The target is small ribosomal subunit protein bS6 from Chloroflexota.

Target sequence: MRNYELAFIADPELEEEALEELETKVKGWIESAGGTPGKFDRWGKRRLAYPIKKKSDGYYVFVNVEMPPQAGALIERNLRLSEQILRFMITLQEST

Starting minibinder sequence: PSAPTEAVLAVEEYAKSKGIKLSREEAAMIVIGGDPLLDAVREMLKAKERGDEEAYEKYAKEFEKQADFLIYYHILVQQ

The predicted pose of the binder on its target:
Amino acid sequence: MRNYELAFIADPELEEEALEELETKVKGWIESAGGTPGKFDRWGKRRLAYPIKKKSDGYYVFVNVEMPPQAGALIERNLRLSEQILRFMITLQEST
Amino acid sequence: PSAPTEAVLAVEEYAKSKGIKLSREEAAMIVIGGDPLLDAVREMLKAKERGDEEAYEKYAKEFEKQADFLIYYHILVQQ
């Protein structure tokens, strides 16, 4: 078990209910992969330095995930299939 | 270490060298929104694995160019 951060950029046009549903799906994908998701930290809508899928804004969400290293690939598979997620990134939070 | 992880650490360290303290989340925001920066880090890692110092230096310069742009974009536009 290692401590990771999942960052994702969601479609900026999602309404609150749709964003809540997306977060619930992401939580489920983490749990199904054997991870323990922490609190979803919404940084909100931000202007993108480089457009992503022709969107100039994105909705930033971060969540800490405790999981075995192999769980990331399973989570990424589901993230990649979601049309509402513009970009995602999993990073290891343990330095040096 | 994955390229995304190395990129976040590198952005954090690069900003520090310029007197800018970024949180880990801010560095992650910069990396996830900056494909050219992440691509440069990927190429640096590949160059390191094959011992290609010339390619490593080329992509390190590209990383610095992108980091300069994205860090100041973050400060001036995102905040």

All structures and effects here come from computation, and none has been measured by experiment.

Problem. Each trial alters the binder in the running best, which is the starting design until a variant beats it. In helix 1, binder Thr5 hydrogen-bonds to the backbone of target Leu92, and binder Val8 grazes target Met89 and Thr91. Which way does affinity move with p.Thr5Val and p.Val8Thr?

Solution. Sharply downward, in prediction, and no reliable complex emerges. Valine lacks threonine's hydrogen-bonding hydroxyl, a plausible cause, though either substitution could be responsible.

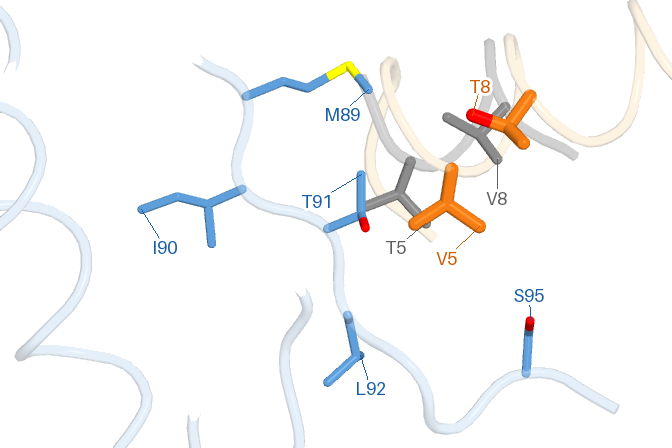
The p.Thr5Val and p.Val8Thr sites near target Met89, Thr91 and Leu92, with old side chains gray, new ones orange and target residues blue. The close-ups each come from a single predicted structure, whose polar contacts are dashed; only those that persist from model to model count as bonds in the text.

Problem. Binder Glu26, in helix 2, rests against target Trp43. Would p.Glu26Leu outcompete the running best?

Solution. No, it is predicted to lose. Leucine still meets Trp43, and binder Tyr73 gains a hydrogen bond to the target Arg47 backbone, but binder Ala28 and Val77 lose their packing. The greasier side chain may shift the fit unfavorably.

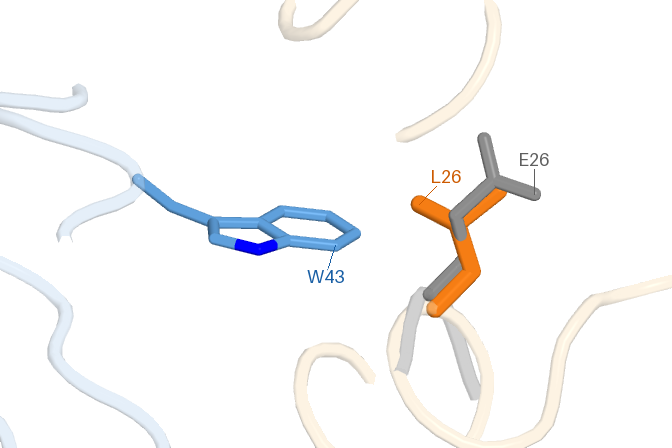
The p.Glu26Leu site beside target Trp43.

Problem. Binder Arg24, in helix 2, brushes target Leu92 and Gln93, while binder Gly34, in the following loop, brushes target Tyr50. True or false: p.Arg24Gln with p.Gly34Gln strengthens binding.

Solution. False; predicted binding gets much weaker. Gln24 hydrogen-bonds to Gln93 and Gln34 lies against Tyr50, so these contacts do not explain the loss. The loop may need glycine's flexibility, but the pair leaves that unsettled.

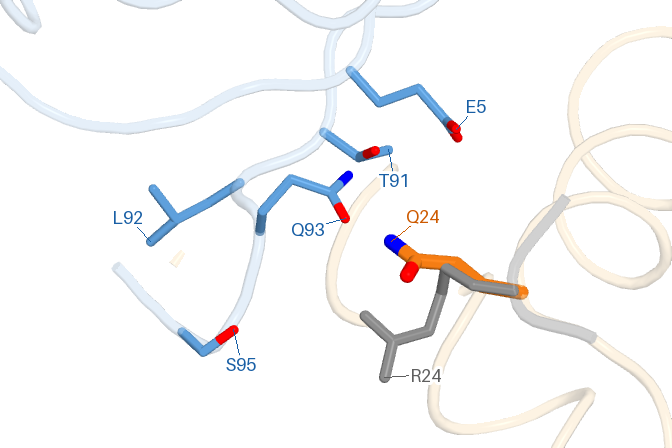
The p.Arg24Gln site near target Leu92 and Gln93.

Problem. Binder Met29, in helix 2, nestles among target Trp43, Arg46, Tyr60 and Phe62. Binder Val77, in helix 4, touches target Arg47. Where does affinity go with p.Met29Gln and p.Val77Tyr?

Solution. Far downward, the prediction says, with no dependable docking. A polar amide probably suits that aromatic patch poorly, although the bulk of Tyr77 could also be at fault.

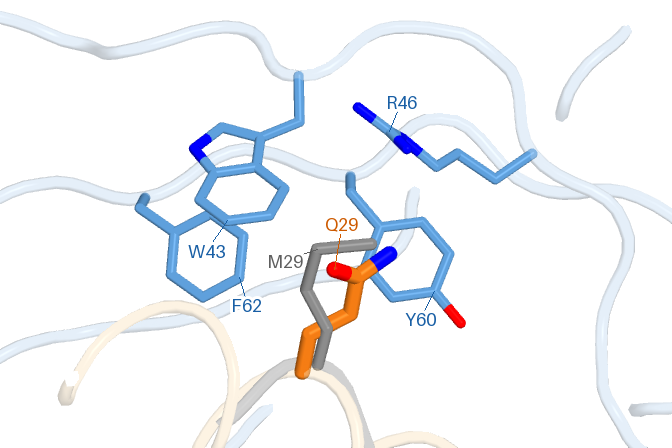
The p.Met29Gln site among target Trp43, Arg46, Tyr60 and Phe62.

Problem. Binder Tyr73, in helix 4, lies on target Leu48 and Ala49 and hydrogen-bonds to the Leu48 backbone, while binder Thr5 bonds to the target Leu92 backbone. Would p.Thr5Met with p.Tyr73Phe beat the running best?

Solution. No, it is expected to lose. Met5 leans on target Thr91, and Phe73 covers target Arg47, Leu48 and Ala49. Both hydrogen bonds are gone, and this trial alone cannot say which matters.

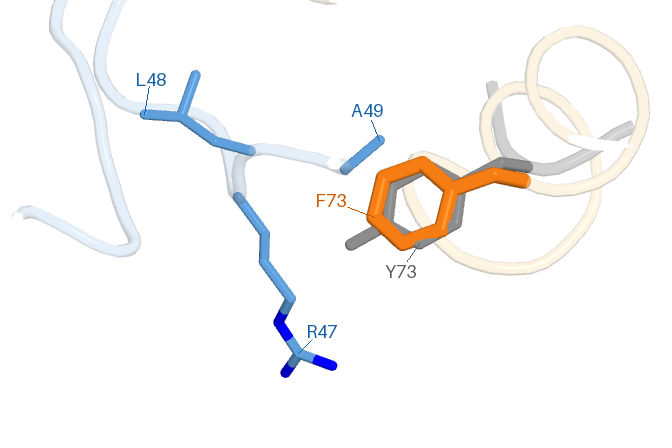
The p.Tyr73Phe site beside target Arg47, Leu48 and Ala49.

Problem. Binder Thr5 holds the target Leu92 backbone, and binder Val8 skims target Met89 and Thr91. True or false: p.Thr5Ser with p.Val8Pro strengthens binding.

Solution. False; modelled binding weakens greatly. Ser5 keeps a hydroxyl yet only grazes Thr91 and Leu92, and Pro8 scarcely reaches Met89. Proline may distort helix 1, so serine cannot be judged separately.

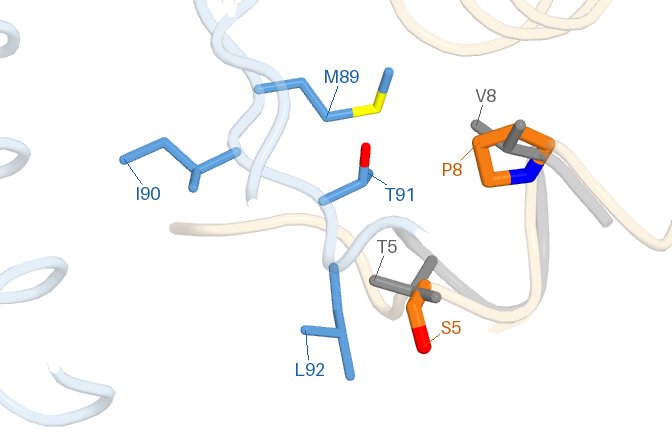
The p.Thr5Ser and p.Val8Pro sites near target Met89, Thr91 and Leu92.

Problem. Binder Tyr73 contacts target Leu48 and Ala49, with a hydrogen bond to the Leu48 backbone. Which direction does affinity take with p.Tyr73Phe alone?

Solution. Upward, in prediction, and this becomes the running best. Phe73 spreads over target Arg47, Leu48 and Ala49, though binder Gln78 stops packing against target Arg46. Nonpolar coverage of this loop apparently outweighs the hydroxyl's bond. The earlier paired loss now points to p.Thr5Met.

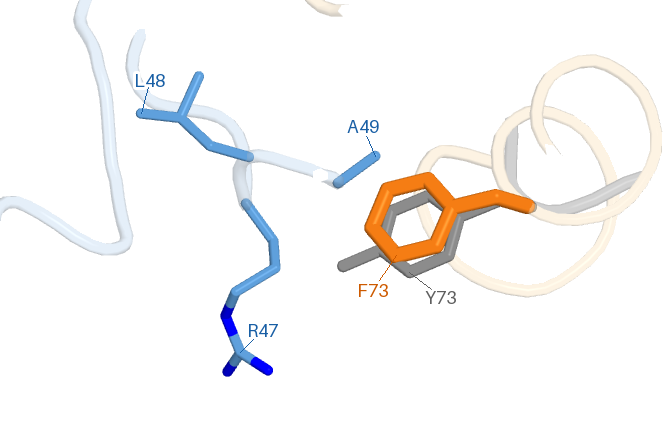
The p.Tyr73Phe site along the target loop of Arg47, Leu48 and Ala49.

Problem. Binder Val31, in helix 2, sits against target Met89. Would p.Val31Tyr outcompete the running best?

Solution. No, it is predicted to lose badly, and no trustworthy binding arrangement appears. The ring is probably too large for the space valine fills.

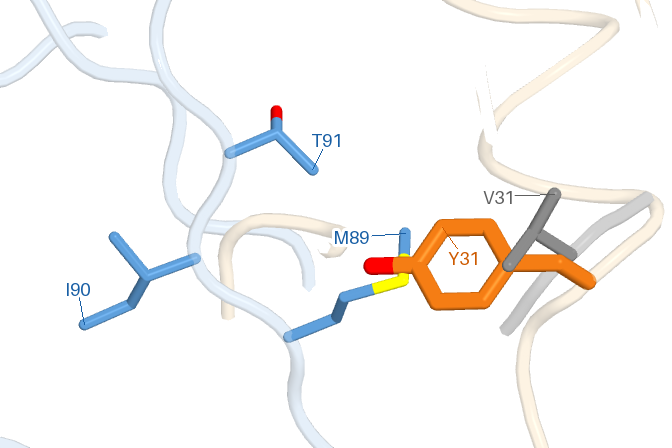
The p.Val31Tyr variant laid onto the earlier design's pose, near target Met89, Ile90 and Thr91.

Problem. In helix 2, binder Ala28 touches target Phe62, and binder Ile32 contacts target Ala7, Phe8, Ile9, Tyr60, Arg87, Phe88 and Met89. True or false: p.Ala28Arg with p.Ile32Val strengthens binding.

Solution. False; computed binding is much weaker. Arg28 forms a salt bridge with target Glu5 and meets Phe62 and Met89, while Val32 no longer reaches Phe8. Crowding at 28, underfilling at 32, or both may outweigh the charge pair.

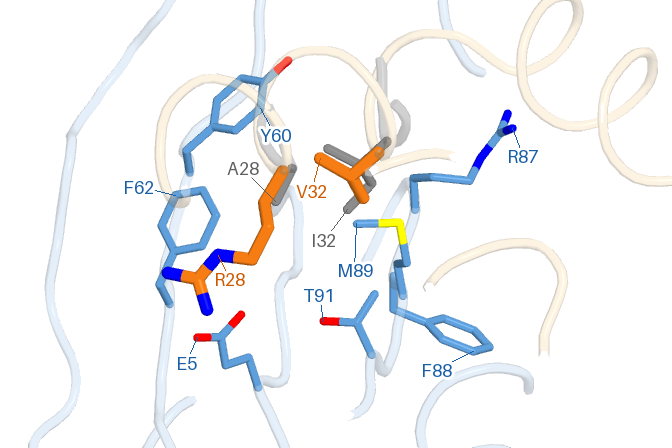
The p.Ala28Arg and p.Ile32Val sites among target Glu5, Tyr60, Phe62, Arg87 and Met89.

Problem. Binder Ala28 offers just a methyl group to target Phe62. Which way does affinity move with p.Ala28Tyr?

Solution. Steeply downward, as modelled. Yet Tyr28 packs against target Glu5, Ala7, Phe62, Met89 and Thr91, and hydrogen-bonds to Glu5, Met89 and Thr91. These contacts do not explain the drop. Since arginine also appeared in a losing variant, this site may have room only for something small.

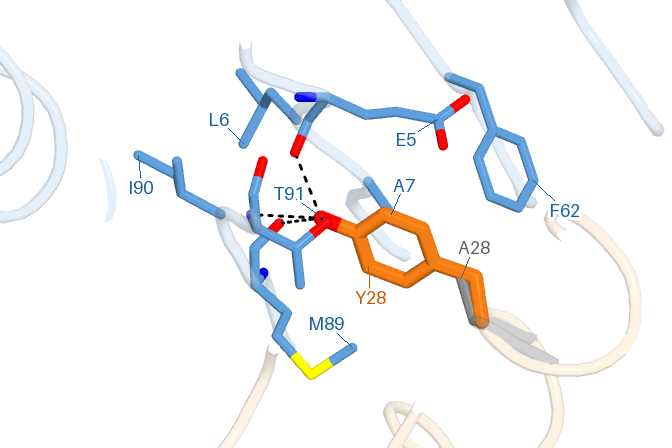
The p.Ala28Tyr site among target Glu5, Ala7, Phe62, Met89 and Thr91.

Problem. Binder Arg24 makes only glancing contact with target Leu92 and Gln93. Would p.Arg24Met outcompete the running best?

Solution. Plausibly not; the two are predicted to be evenly matched, and Arg24 stays. Met24 finds no lasting partner, suggesting a peripheral position. That casts suspicion on p.Gly34Gln in the earlier pair, without isolating it.

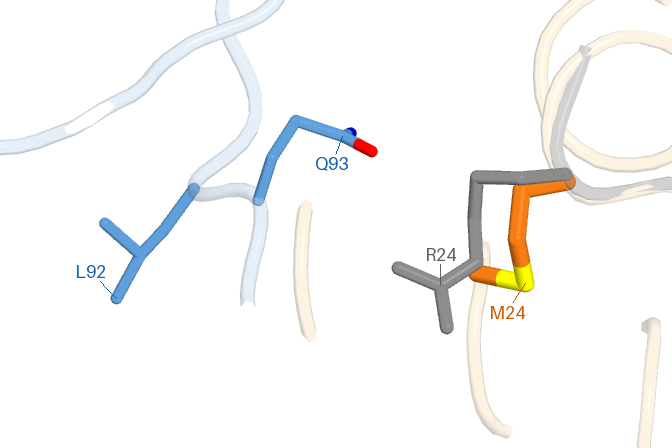
The p.Arg24Met site near target Leu92 and Gln93.

Problem. Binder Phe73 covers target Arg47, Leu48 and Ala49. True or false: p.Phe73Asp strengthens binding.

Solution. False; predicted binding falls heavily. Asp73 makes a salt bridge with Arg47, but the ring's packing disappears, as do the Arg47 contacts of binder Val77 and Gln78. The loop seems to favor a broad nonpolar face over a complementary charge.

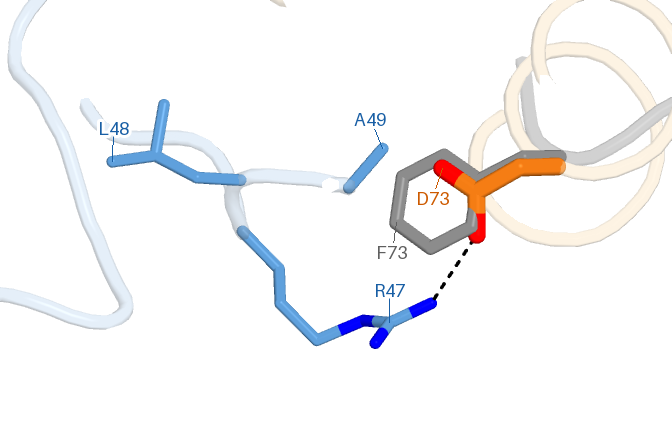
The p.Phe73Asp site beside target Arg47, Leu48 and Ala49.

Problem. Binder Gln66, in helix 4, hydrogen-bonds to target Tyr50. Where does affinity go with p.Gln66Tyr?

Solution. Downward, in prediction. Tyr66 hardly meets Tyr50, and binder Phe69 loses contact with target Ala49. The flexible amide probably reaches a bonding position that the rigid ring cannot.

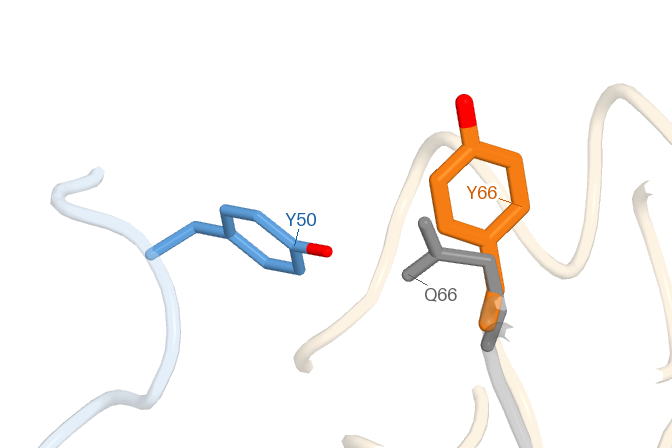
The p.Gln66Tyr site beside target Tyr50.

Problem. Binder Thr5 hydrogen-bonds to the backbone of target Leu92. Would p.Thr5Tyr beat the running best?

Solution. No, it is expected to lose by a wide margin. Tyr5 only skims target Thr91, Leu92 and Glu94, and binder Val77 slips off target Arg47. No replacement tried at position 5 shows the backbone bond, suggesting that threonine places its hydroxyl particularly well.

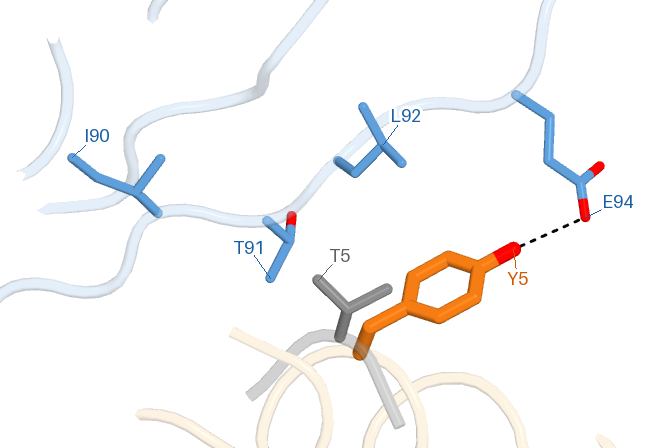
The p.Thr5Tyr site near target Thr91, Leu92 and Glu94.

Problem. Binder Gly33, in helix 2, lies in faint contact with target Ala49, Tyr50 and Tyr60. True or false: p.Gly33Trp strengthens binding.

Solution. False; predicted binding is far weaker, with no credible complex. Glycine probably lets the helix approach closely, leaving no room for an indole ring.

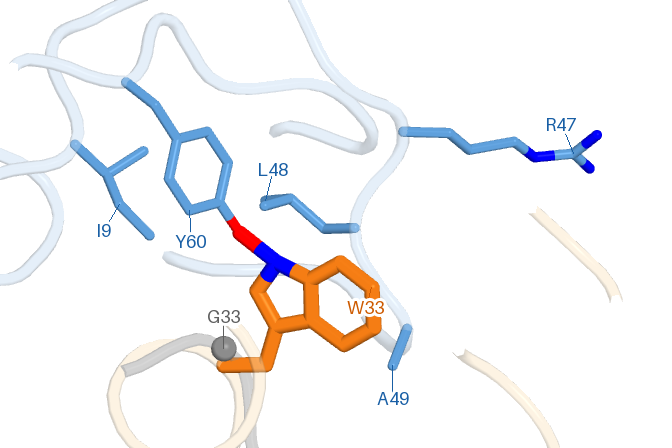
The p.Gly33Trp site near target Ile9, Leu48, Ala49 and Tyr60.

Problem. Binder Ile32 fills a site formed by target Ala7, Phe8, Ile9, Tyr60, Arg87, Phe88 and Met89. Which way does affinity move with p.Ile32Trp?

Solution. Far downward, by computation, and the binder finds no convincing position. Tryptophan likely overfills the site. With valine also part of a losing variant, isoleucine looks well sized.

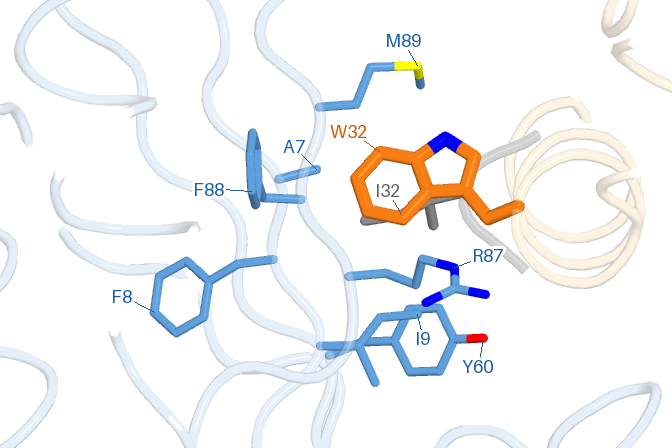
The p.Ile32Trp site among target Ala7, Ile9, Tyr60, Arg87 and Met89.

Problem. Binder Asp35, in helix 3, forms a salt bridge with target Arg87. Would p.Asp35Glu outcompete the running best?

Solution. Yes, it is predicted to win, and it joins Phe73 in the running best. Glu35 keeps the bridge and also packs against Arg87, presumably through its extra reach. The backbone of binder Ile32 gains a hydrogen bond to Arg87 too, though that bond also appears in several losing variants.

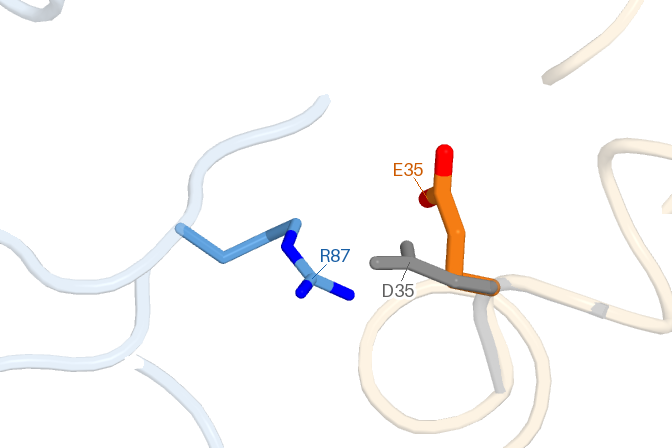
The p.Asp35Glu site beside target Arg87.

Problem. Binder Glu25, in helix 2, lies on target Trp43 and Phe62, near the like charge of target Glu5. Binder Glu35 pairs with target Arg87. True or false: p.Glu25Arg with p.Glu35Lys strengthens binding.

Solution. True; predicted binding improves, and both are kept. Arg25 retains the aromatic contacts, forms salt bridges with target Glu5 and Asp41, and hydrogen-bonds to target Asn64. Lys35 merely grazes Arg87. Binder Met29 loses target Phe62, and binder Val77 and Gln78 let go of target Arg47. Turning repulsion into attraction at 25 could plausibly outweigh these losses, but neither substitution is tested alone.

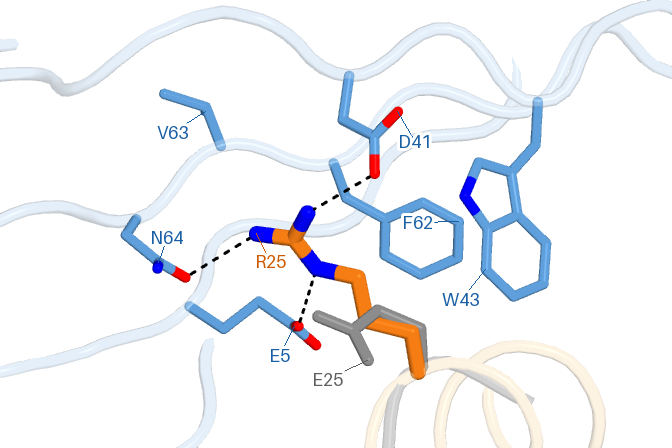
The p.Glu25Arg site among target Glu5, Asp41, Trp43, Phe62 and Asn64.

This is the best design overall. It carries p.Glu25Arg, p.Asp35Lys and p.Tyr73Phe, has a confidently modelled interface, and is predicted to bind far better than the start.

Final sequence: PSAPTEAVLAVEEYAKSKGIKLSRREAAMIVIGGKPLLDAVREMLKAKERGDEEAYEKYAKEFEKQADFLIYFHILVQQ

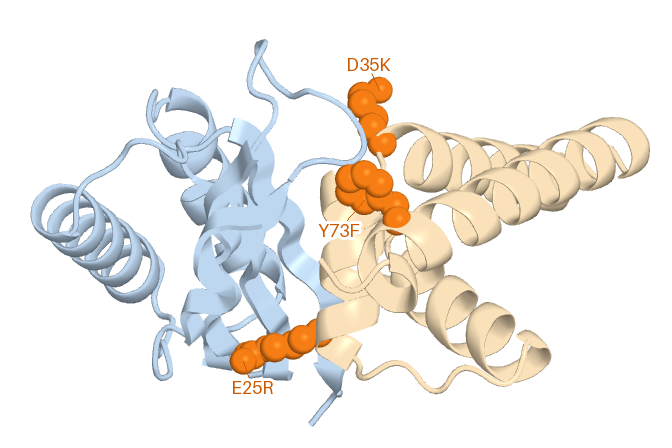
The whole final complex, with the target pale blue, the binder pale orange and side chains that differ from the start as orange spheres.

What does this target want? The predictions favor closely fitted nonpolar side chains on its strands: binder Ile32 among target Ala7, Ile9, Tyr60 and Met89, binder Val31 on target Met89, and binder Met29 against target Trp43 and Tyr60. On the target loop from Arg47 to Tyr50, they favor a plain aromatic ring at binder position 73, alongside the unvaried Phe69, Leu70 and Pro36.

Around this packing, they favor binder Thr5 bonding to the target Leu92 backbone and binder Gln66 bonding to target Tyr50. The best design also presents Arg25 to the target's acidic Glu5 and Asp41. At binder position 35, glutamate is preferred to aspartate, though its salt bridge is dispensable when Arg25 is present.

The predictions disfavor large rings at binder positions 5, 28, 31, 32, 33 and 66, leucine at 26, and trading the ring at 73 for an acid. Added contacts, even salt bridges and hydrogen bonds, appear to help only where the side chain fits.